Client: My target is S-adenosylmethionine decarboxylase proenzyme from Bacteria candidate phyla. The site is mostly loops, bordered by helix and strand residues, and the binder is an antibody Fv.

The target sequence: MREQALGRHLIVEVFDADPSLLNDAQALEQLLLDAARAAHATVIQSVFHQFSPYGVSGVVVIAESHLAIHTWPEYGYAAIDIFTCGPKMDLDAAIEVIRAGLGGRIFQIEIRRGQGVQSFQCAVGA

The starting design: VH: EVQLVESGGVVVQPGGSLRLSCAASGFTFSEVSMSWVRQAPGKGLEWVSLIFPARGTTYYADSVKGRFTISRDNSKNSLYLQMSSLRAEDTALYYCASIKPFFSGGEREVEIVWGKGTTVTVSS VL: DIQMTQSPSSLSASVGDRVTITCQASQVIGEALNWYQQKPGKAPKLLIYDASTLQTGVPSRFSGSGSGTDFTFTISSLQPEDIATYYCQQTNTDPWTFGPGTKVDIK

Folding the sequences together gives this model.
């Protein structure tokens, strides 16, 4: 019997992405908002910061969890994580938006969180 | 000790070409970004060019785009600026700079190291 | 290109005075702004990055603030060794651009 998890945590690495996009906080914010919408998430707020001399950190808070990013434009690399409580978000759609927007090569691992803690239901109608 | 030493600045005629070099020591050159910044006599700082460590992505000021080429040789710990079609307004002290954002103790830090500069004079 | 302006172009103040320099960007740059000090005959020195973060080893009398298009650099108590030209630089948008500089002297 598979135990219910409290959430799914997707760790995403993007290699060989366009450095100019990785250093554009406004474009990255829009990209992650689009990814959240494609996944059918309810967006609450977002906060993005562009570092000097380069690099971006950001988070999109959604009712279902979050999407977060940190970039290293000098290496063409972005680290992204997506956490969701339950199966109703379309994480594949979110990743496809990210892949189409950033280019490069994507590597991802899913970690199941809170496995073995009481039955958990995320969203209405459980 | 981190050091940057520029060389190659000379007097050159308008329309001429010149290559500047910057020798780096005391750090892992292949992991840092490199930049050229110039300063005309009695004037302010002007950013010229930037090169990233990975994939050699380059950026240029509009005033030099198409005339100057930044490059690096990680095996020689060296940065270059190939200048062509030189103009009187290119006369300046040219600084080499290394740029490294990093994390230390859970905080983001930025290290910038400058050379002493090399003087280019474009004069007929 | 993003044009950077600084005000004033020069100033003279007494030791112990509070000194304020402003920098404006022609477009929104968030907090991607550095402040440099350049003493005569020397290379520039980074004092502040990310608009307000003090570089390691820089005295606490230096500070920066602002976001968007309007930025302020402050020396809370001017010292003789602070005689220099101060430059802001945006790094939000290629090409990177410096302000024209502000020369600070002691009366």
């Amino acid at each position: 019997m598979r135990e219910q998890a409290l959430g799914r945590h997707l760790i995403v690495e993007v290699f060989d992405a366009d450095p100019s996009l990785l250093n554009d906080a406004q474009a990255l914010e829009q990209l992650l908002l689009d990814a959240a919408r494609a996944a059918h998430a309810t967006v609450i707020q977002s906060v993005f910061h562009q570092f000097s001399p380069y690099g971006v950190s950001g988070v999109v808070v959604i009712a279902e969890s979050h999407l977060a990013i940190h970039t290293w434009p000098e290496y063409g690399y972005a680290a992204i994580d997506i956490f969701t409580c339950g199966p109703k978000m379309d994480l594949d759609a979110a990743i496809e938006v990210i892949r189409a927007g950033l280019g490069g090569r994507i590597f991802q691992i899913e970690i199941r969180r809170g496995q073995g803690v009481q039955s958990f239901q995320c969203a209405v109608g459980a | 000790e981190v050091q940057l030493v520029e060389s190659g600045g000379v007097v050159v005629q308008p329309g001429g070409s010149l290559r500047l070099s910057c020798a780096a020591s005391g750090f892992t050159f292949s992991e840092v970004s490199m930049s050229w910044v110039r300063q005309a006599p009695g004037k302010g700082l002007e950013w010229v060019s930037l090169i990233f460590p990975a994939r050699g992505t380059t950026y240029y000021a509009d005033s030099v785009k198409g005339r100057f080429t930044i490059s690096r040789d990680n095996s020689k710990n060296s940065l270059y600026l190939q200048m062509s079609s030189l103009r009187a307004e290119d006369t300046a002290l040219y600084y080499c700079a290394s740029i490294k954002p990093f994390f230390s103790g859970g905080e983001r830090e930025v290290e910038i190291v400058w050379g002493k500069g090399t003087t280019v004079t474009v004069s007929s | 290109d993003i044009q950077m302006t600084q005000s004033p172009s020069s100033l003279s103040a007494s030791v112990g005075d509070r000194v304020t320099i402003t920098c404006q960007a022609s477009q929104v740059i968030g907090e991607a702004l550095n402040w440099y000090q350049q003493k005569p005959g020397k290379a520039p020195k980074l004092l502040i990055y990310d608009a307000s973060t003090l570089q390691t080893g820089v005295p606490s009398r230096f500070s920066g603030s602002g976001s968007g298009t309007d930025f302020t650099f402050t020396i809370s108590s001017l010292q003789p060794e602070d005689i220099a030209t101060y430059y802001c630089q945006q790094t939000n948008t290629d090409p990177w651009t410096f302000g024209p500089g502000t020369k600070v002297d002691i009366k």

Consultant: All structures and outcomes here are computed, not measured. Numbering runs sequentially along each chain, and residues without a heavy-chain or light-chain label belong to the target.

Client: What comes of heavy-chain Pro101→Lys + light-chain Ala32→Val + light-chain Asp94→Phe? The proline rests against target Tyr54, the alanine grazes Gln50 through Ser52, and the aspartate has no steady partner.

Consultant: Predicted affinity increases, making this the current lead. The lysine forms a salt bridge with Glu74 and a hydrogen bond to Tyr54's backbone. The valine meets Gln50 and Ser52, while the phenylalanine makes no lasting contact here. Charge pairing plausibly helps, though no mutation is isolated.

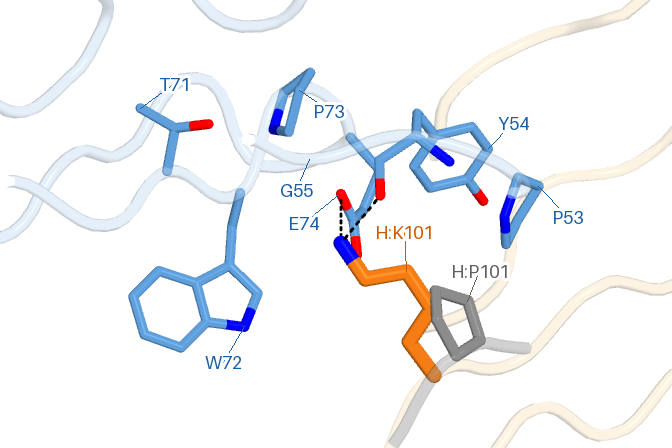
Heavy-chain Pro101→Lys near Tyr54 and Glu74, with the old side chain gray, the new one orange and target residues blue. These views use one predicted model apiece and draw its polar contacts as dashes; a bond that most other predictions lack is treated as absent in the text.

Client: And heavy-chain Ser33→Ile + Phe52→Trp + Lys101→Arg? The serine hydrogen-bonds to target Tyr54, the phenylalanine covers Pro19, Tyr54, Pro73 and Glu74, and the lysine pairs with Glu74.

Consultant: This is expected to be a much weaker binder. The salt bridge survives and the tryptophan also reaches Asn23, but the serine's hydrogen bond goes, as does one to Tyr75. The extra bulk may disturb a close fit.

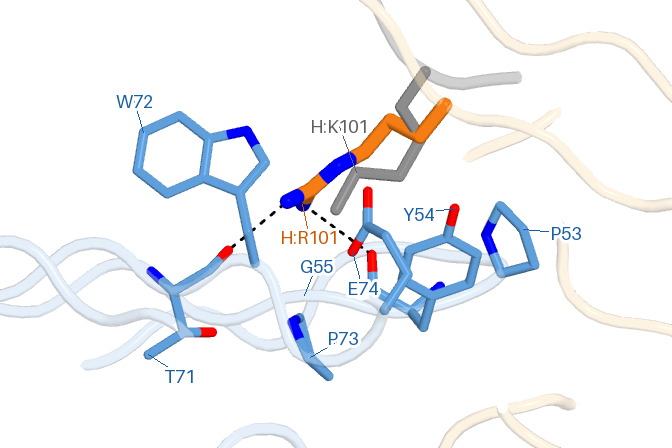
Heavy-chain Lys101→Arg beside target Tyr54, Thr71 and Glu74.

Client: What about heavy-chain Ser33→Phe + Phe52→Ala + Ala54→Val? The first two contact target Tyr54; the original alanine touches Tyr75 and bonds backbone to backbone with Glu74.

Consultant: Predicted affinity decreases sharply. No reliable pose emerges, so I can only suspect that a ring at the serine's position cannot replace the one removed.

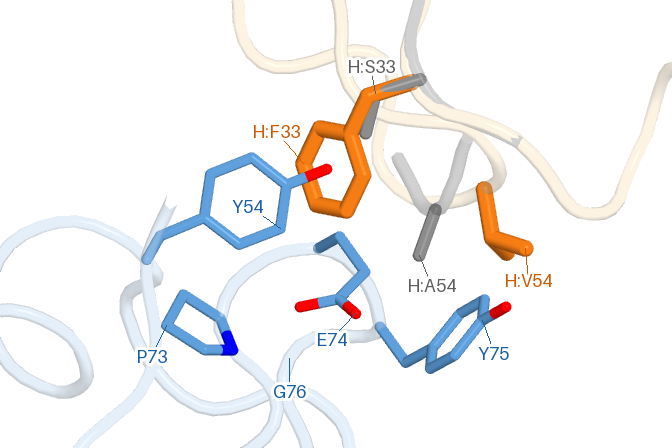
Heavy-chain Ala54→Val + Ser33→Phe overlaid on the earlier pose, near target Tyr54, Glu74 and Tyr75.

Client: How does heavy-chain Pro53→Trp + light-chain Asn34→Arg + light-chain Tyr49→Phe fare? The proline lies against target Glu74 and Tyr75; the asparagine hydrogen-bonds to Ser52, which the tyrosine brushes.

Consultant: It is predicted to be very harmful. The binding geometry is uncertain, though two much larger side chains could crowd the loops.

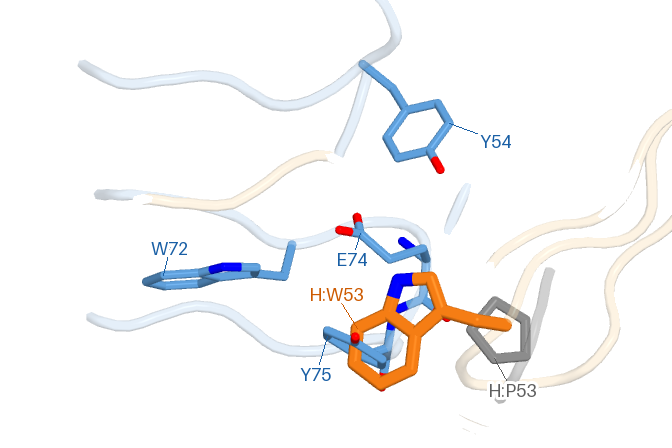
Heavy-chain Pro53→Trp placed on the earlier pose, beside target Glu74 and Tyr75.

Client: And light-chain Tyr49→Leu + Pro95→Thr? That framework tyrosine only skims target Ser52, and the CDR-L3 proline has no stable contact.

Consultant: This step is predicted to be helpful and becomes the current lead. The leucine settles against Ser52, which gains a hydrogen bond from light-chain Thr91, although two hydrogen bonds elsewhere disappear. A snugger fit around Ser52 may explain the gain.

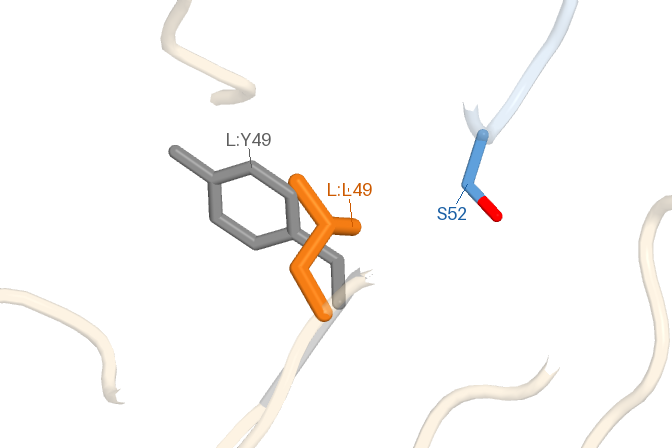
Light-chain Tyr49→Leu next to target Ser52.

Client: What follows from heavy-chain Glu31→Asp + heavy-chain Ala54→Phe + light-chain Asn92→Tyr? Through backbone hydrogen bonds, the glutamate holds target Tyr75, the alanine Glu74, and the asparagine Asn23 and Gln50.

Consultant: The result is expected to be a stronger binder and takes over as the current lead. Those bonds persist, except to Asn23. The phenylalanine spreads across Asp16, Pro19, Tyr75 and Gly76, and the tyrosine leans on Gln50. The rings probably bury more surface, but their contributions cannot be separated.

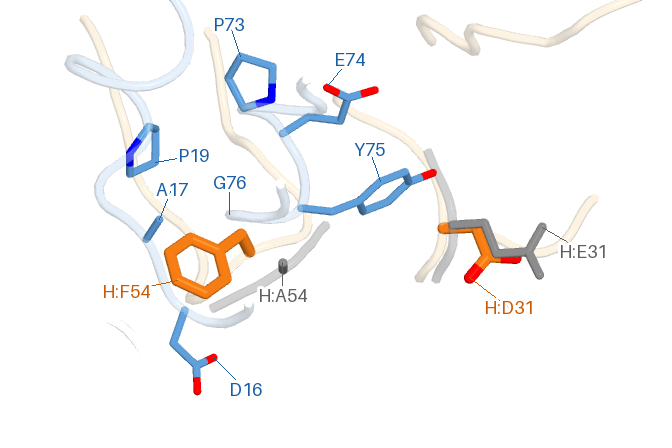
Heavy-chain Ala54→Phe + Glu31→Asp with target Asp16, Pro19, Glu74 and Tyr75.

Client: What about heavy-chain Asp31→Thr + light-chain Thr91→Tyr + light-chain Tyr92→Ser? The outgoing residues hydrogen-bond to target Tyr75, Ser52 and Gln50, respectively.

Consultant: Predicted affinity decreases greatly. Both backbone bonds remain, but Ser52 loses hydrogen bonds from the threonine and light-chain Asp50, and Gln50 loses its neighboring ring. The incoming tyrosine's packing on Ser52 and Pro53 apparently cannot compensate.

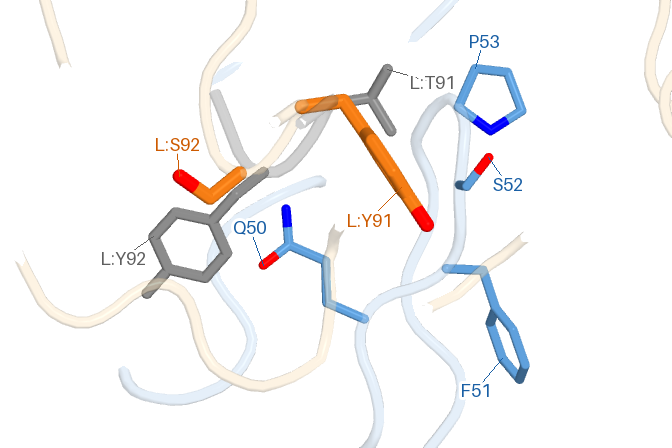
Light-chain Thr91→Tyr + Tyr92→Ser along target Gln50 through Pro53.

Client: And heavy-chain Ser33→His + Phe52→Leu? Both meet target Tyr54, and the phenylalanine also spans Pro19, Pro73 and Glu74.

Consultant: The pair is predicted to be strongly harmful. Histidine keeps the hydrogen bond to Tyr54, but leucine reaches only Pro19 and Glu74. A flat ring seems better at bridging these loops, although the histidine's bulk may also cost something.

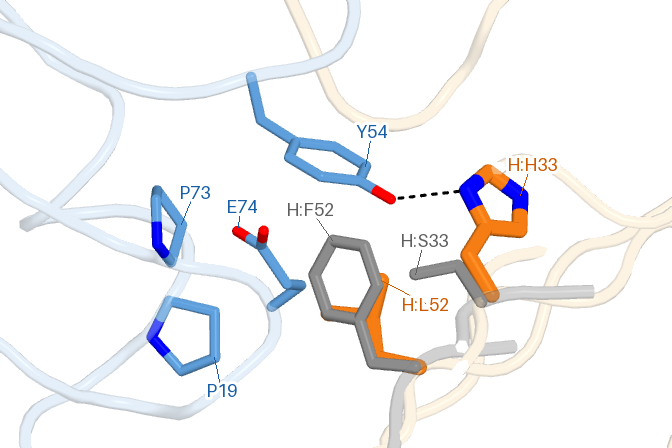
Heavy-chain Phe52→Leu + Ser33→His among target Pro19, Tyr54, Pro73 and Glu74.

Client: How about heavy-chain Tyr59→Arg + light-chain Thr91→His? The tyrosine grazes target Pro19 and Ser20; the threonine bonds to Ser52 and touches Pro53.

Consultant: A far weaker binder is expected. There is no trustworthy pose to explain it, though histidine may be too large for the threonine's place.

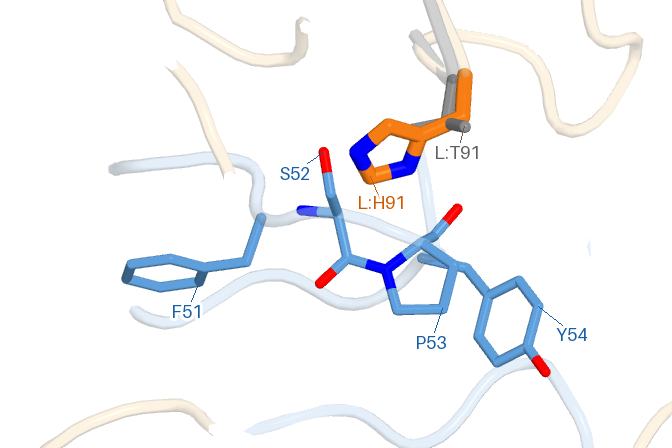
Light-chain Thr91→His superimposed on the earlier pose, near target Ser52 and Pro53.

Client: What happens with heavy-chain Phe52→Asn + Lys101→Glu? Both contact target Tyr54 and Glu74, with the lysine supplying the salt bridge.

Consultant: Predicted affinity decreases steeply, and the complex has no dependable arrangement. A negative charge facing Glu74 would probably be repelled, and asparagine offers little of the ring's nonpolar surface.

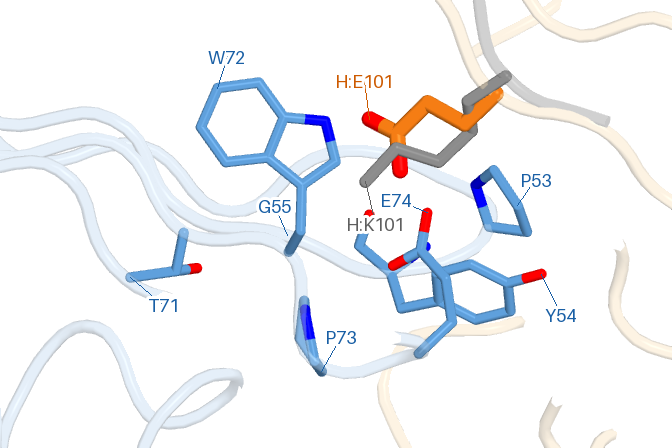
Heavy-chain Lys101→Glu laid over the earlier pose, by target Tyr54 and Glu74.

Client: And heavy-chain Leu50→Phe + heavy-chain Phe54→Ile + light-chain Trp96→Tyr? The leucine just reaches target Tyr54, the existing phenylalanine covers the patch around Tyr75, and the tryptophan sits against Pro53 and Tyr54.

Consultant: This is predicted to be very harmful. The new phenylalanine meets Tyr54, but isoleucine keeps only Tyr75 and drops the Glu74 backbone bond. Tyrosine trades the tryptophan's packing for a hydrogen bond to Pro53's backbone. Reduced aromatic coverage is a likely cause.

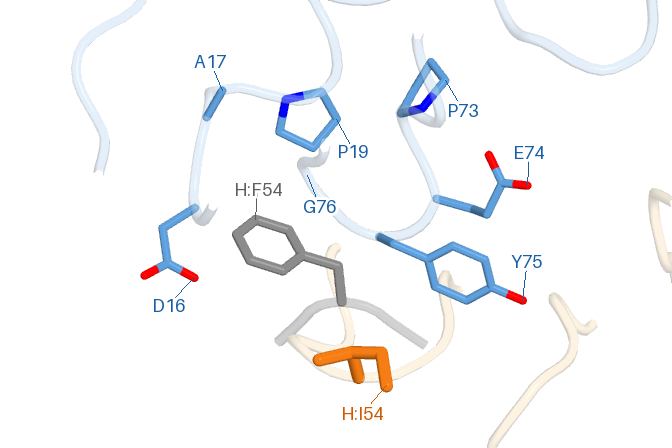
Heavy-chain Phe54→Ile near target Asp16, Pro19 and Tyr75.

Client: What of heavy-chain Leu50→Val + Arg55→Ser + Phe103→Asn? The leucine brushes target Tyr54, the arginine brushes Asp16, and the phenylalanine has no regular partner.

Consultant: It is expected to be a weaker binder. None of the replacements holds a contact. Heavy-chain Phe52 lets go of target Pro73, and heavy-chain Phe54 of target Asp16 and Pro19, suggesting that peripheral residues help position those rings.

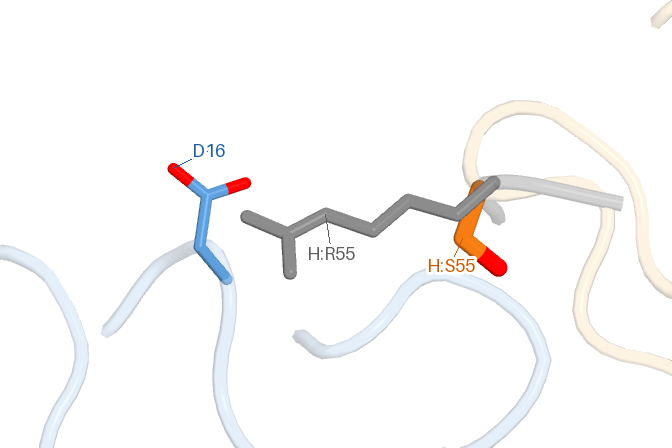
Heavy-chain Arg55→Ser beside target Asp16.

Client: How does heavy-chain Ile99→Val + light-chain Leu49→Val + light-chain Thr91→Ile turn out? The original isoleucine skims target Pro53 and Tyr54, the leucine touches Ser52, and the threonine hydrogen-bonds to it.

Consultant: Predicted affinity decreases substantially. The heavy-chain valine meets target Pro53, but the light-chain valine hardly reaches Ser52, and light-chain Trp96 slips off target Pro53. The new isoleucine packs without hydrogen bonding, so the missing hydroxyl may matter.

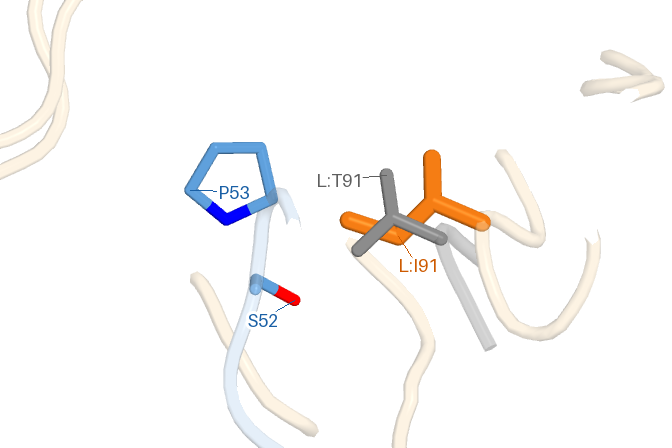
Light-chain Thr91→Ile against target Ser52 and Pro53.

Client: And heavy-chain Pro53→Leu + heavy-chain Arg108→Ser + light-chain Phe94→Tyr? The proline contacts target Glu74 and Tyr75, and the arginine Phe51. In the current lead, the phenylalanine covers Pro19, Ser20, Asn23, Tyr54 and Pro73.

Consultant: This step is predicted to be harmful. Leucine loses Glu74 and serine loses Phe51. Tyrosine gains a hydrogen bond to Pro19's backbone but gives up Ser20 and Pro73. The lost packing presumably outweighs that bond.

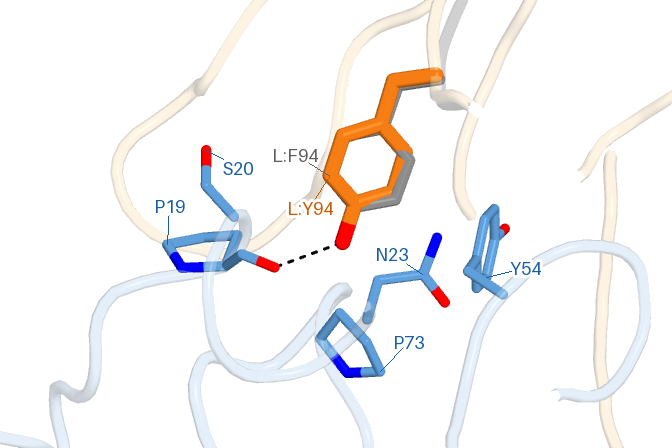
Light-chain Phe94→Tyr among target Pro19, Ser20, Asn23, Tyr54 and Pro73.

Client: Which design comes out best?

Consultant: The lead from the sixth step, which is expected to be a much stronger binder than the start. It carries heavy-chain Glu31→Asp + Ala54→Phe + Pro101→Lys and light-chain Ala32→Val + Tyr49→Leu + Asn92→Tyr + Asp94→Phe + Pro95→Thr.

Its sequence: VH: EVQLVESGGVVVQPGGSLRLSCAASGFTFSDVSMSWVRQAPGKGLEWVSLIFPFRGTTYYADSVKGRFTISRDNSKNSLYLQMSSLRAEDTALYYCASIKKFFSGGEREVEIVWGKGTTVTVSS VL: DIQMTQSPSSLSASVGDRVTITCQASQVIGEVLNWYQQKPGKAPKLLILDASTLQTGVPSRFSGSGSGTDFTFTISSLQPEDIATYYCQQTYTFTWTFGPGTKVDIK

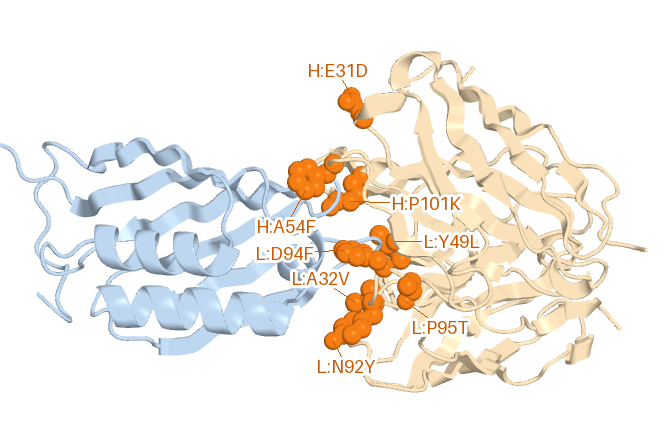
The final complex, with the target pale blue, the binder pale orange and side chains that differ from the start as orange spheres.

Client: So what does this target want from a binder?

Consultant: The mutations come in groups, so individual preferences are inferred. The predictions favor heavy-chain Lys101 as a positive partner for target Glu74. They also favor aromatic faces at heavy-chain Phe52 and Phe54 and light-chain Phe94 and Trp96, covering the target's prolines and tyrosines.

They prefer small hydrogen-bonding side chains at heavy-chain Ser33, facing target Tyr54, and light-chain Thr91, facing target Ser52. Around that target serine, they favor keeping polar light-chain Asn34 and Asp50, flanked by modest nonpolar residues at light-chain Val32 and Leu49.

They argue against enlarging the small polar residues, placing an acid opposite Glu74, shrinking the aromatic rings, or trimming their neighbors merely because those make little contact.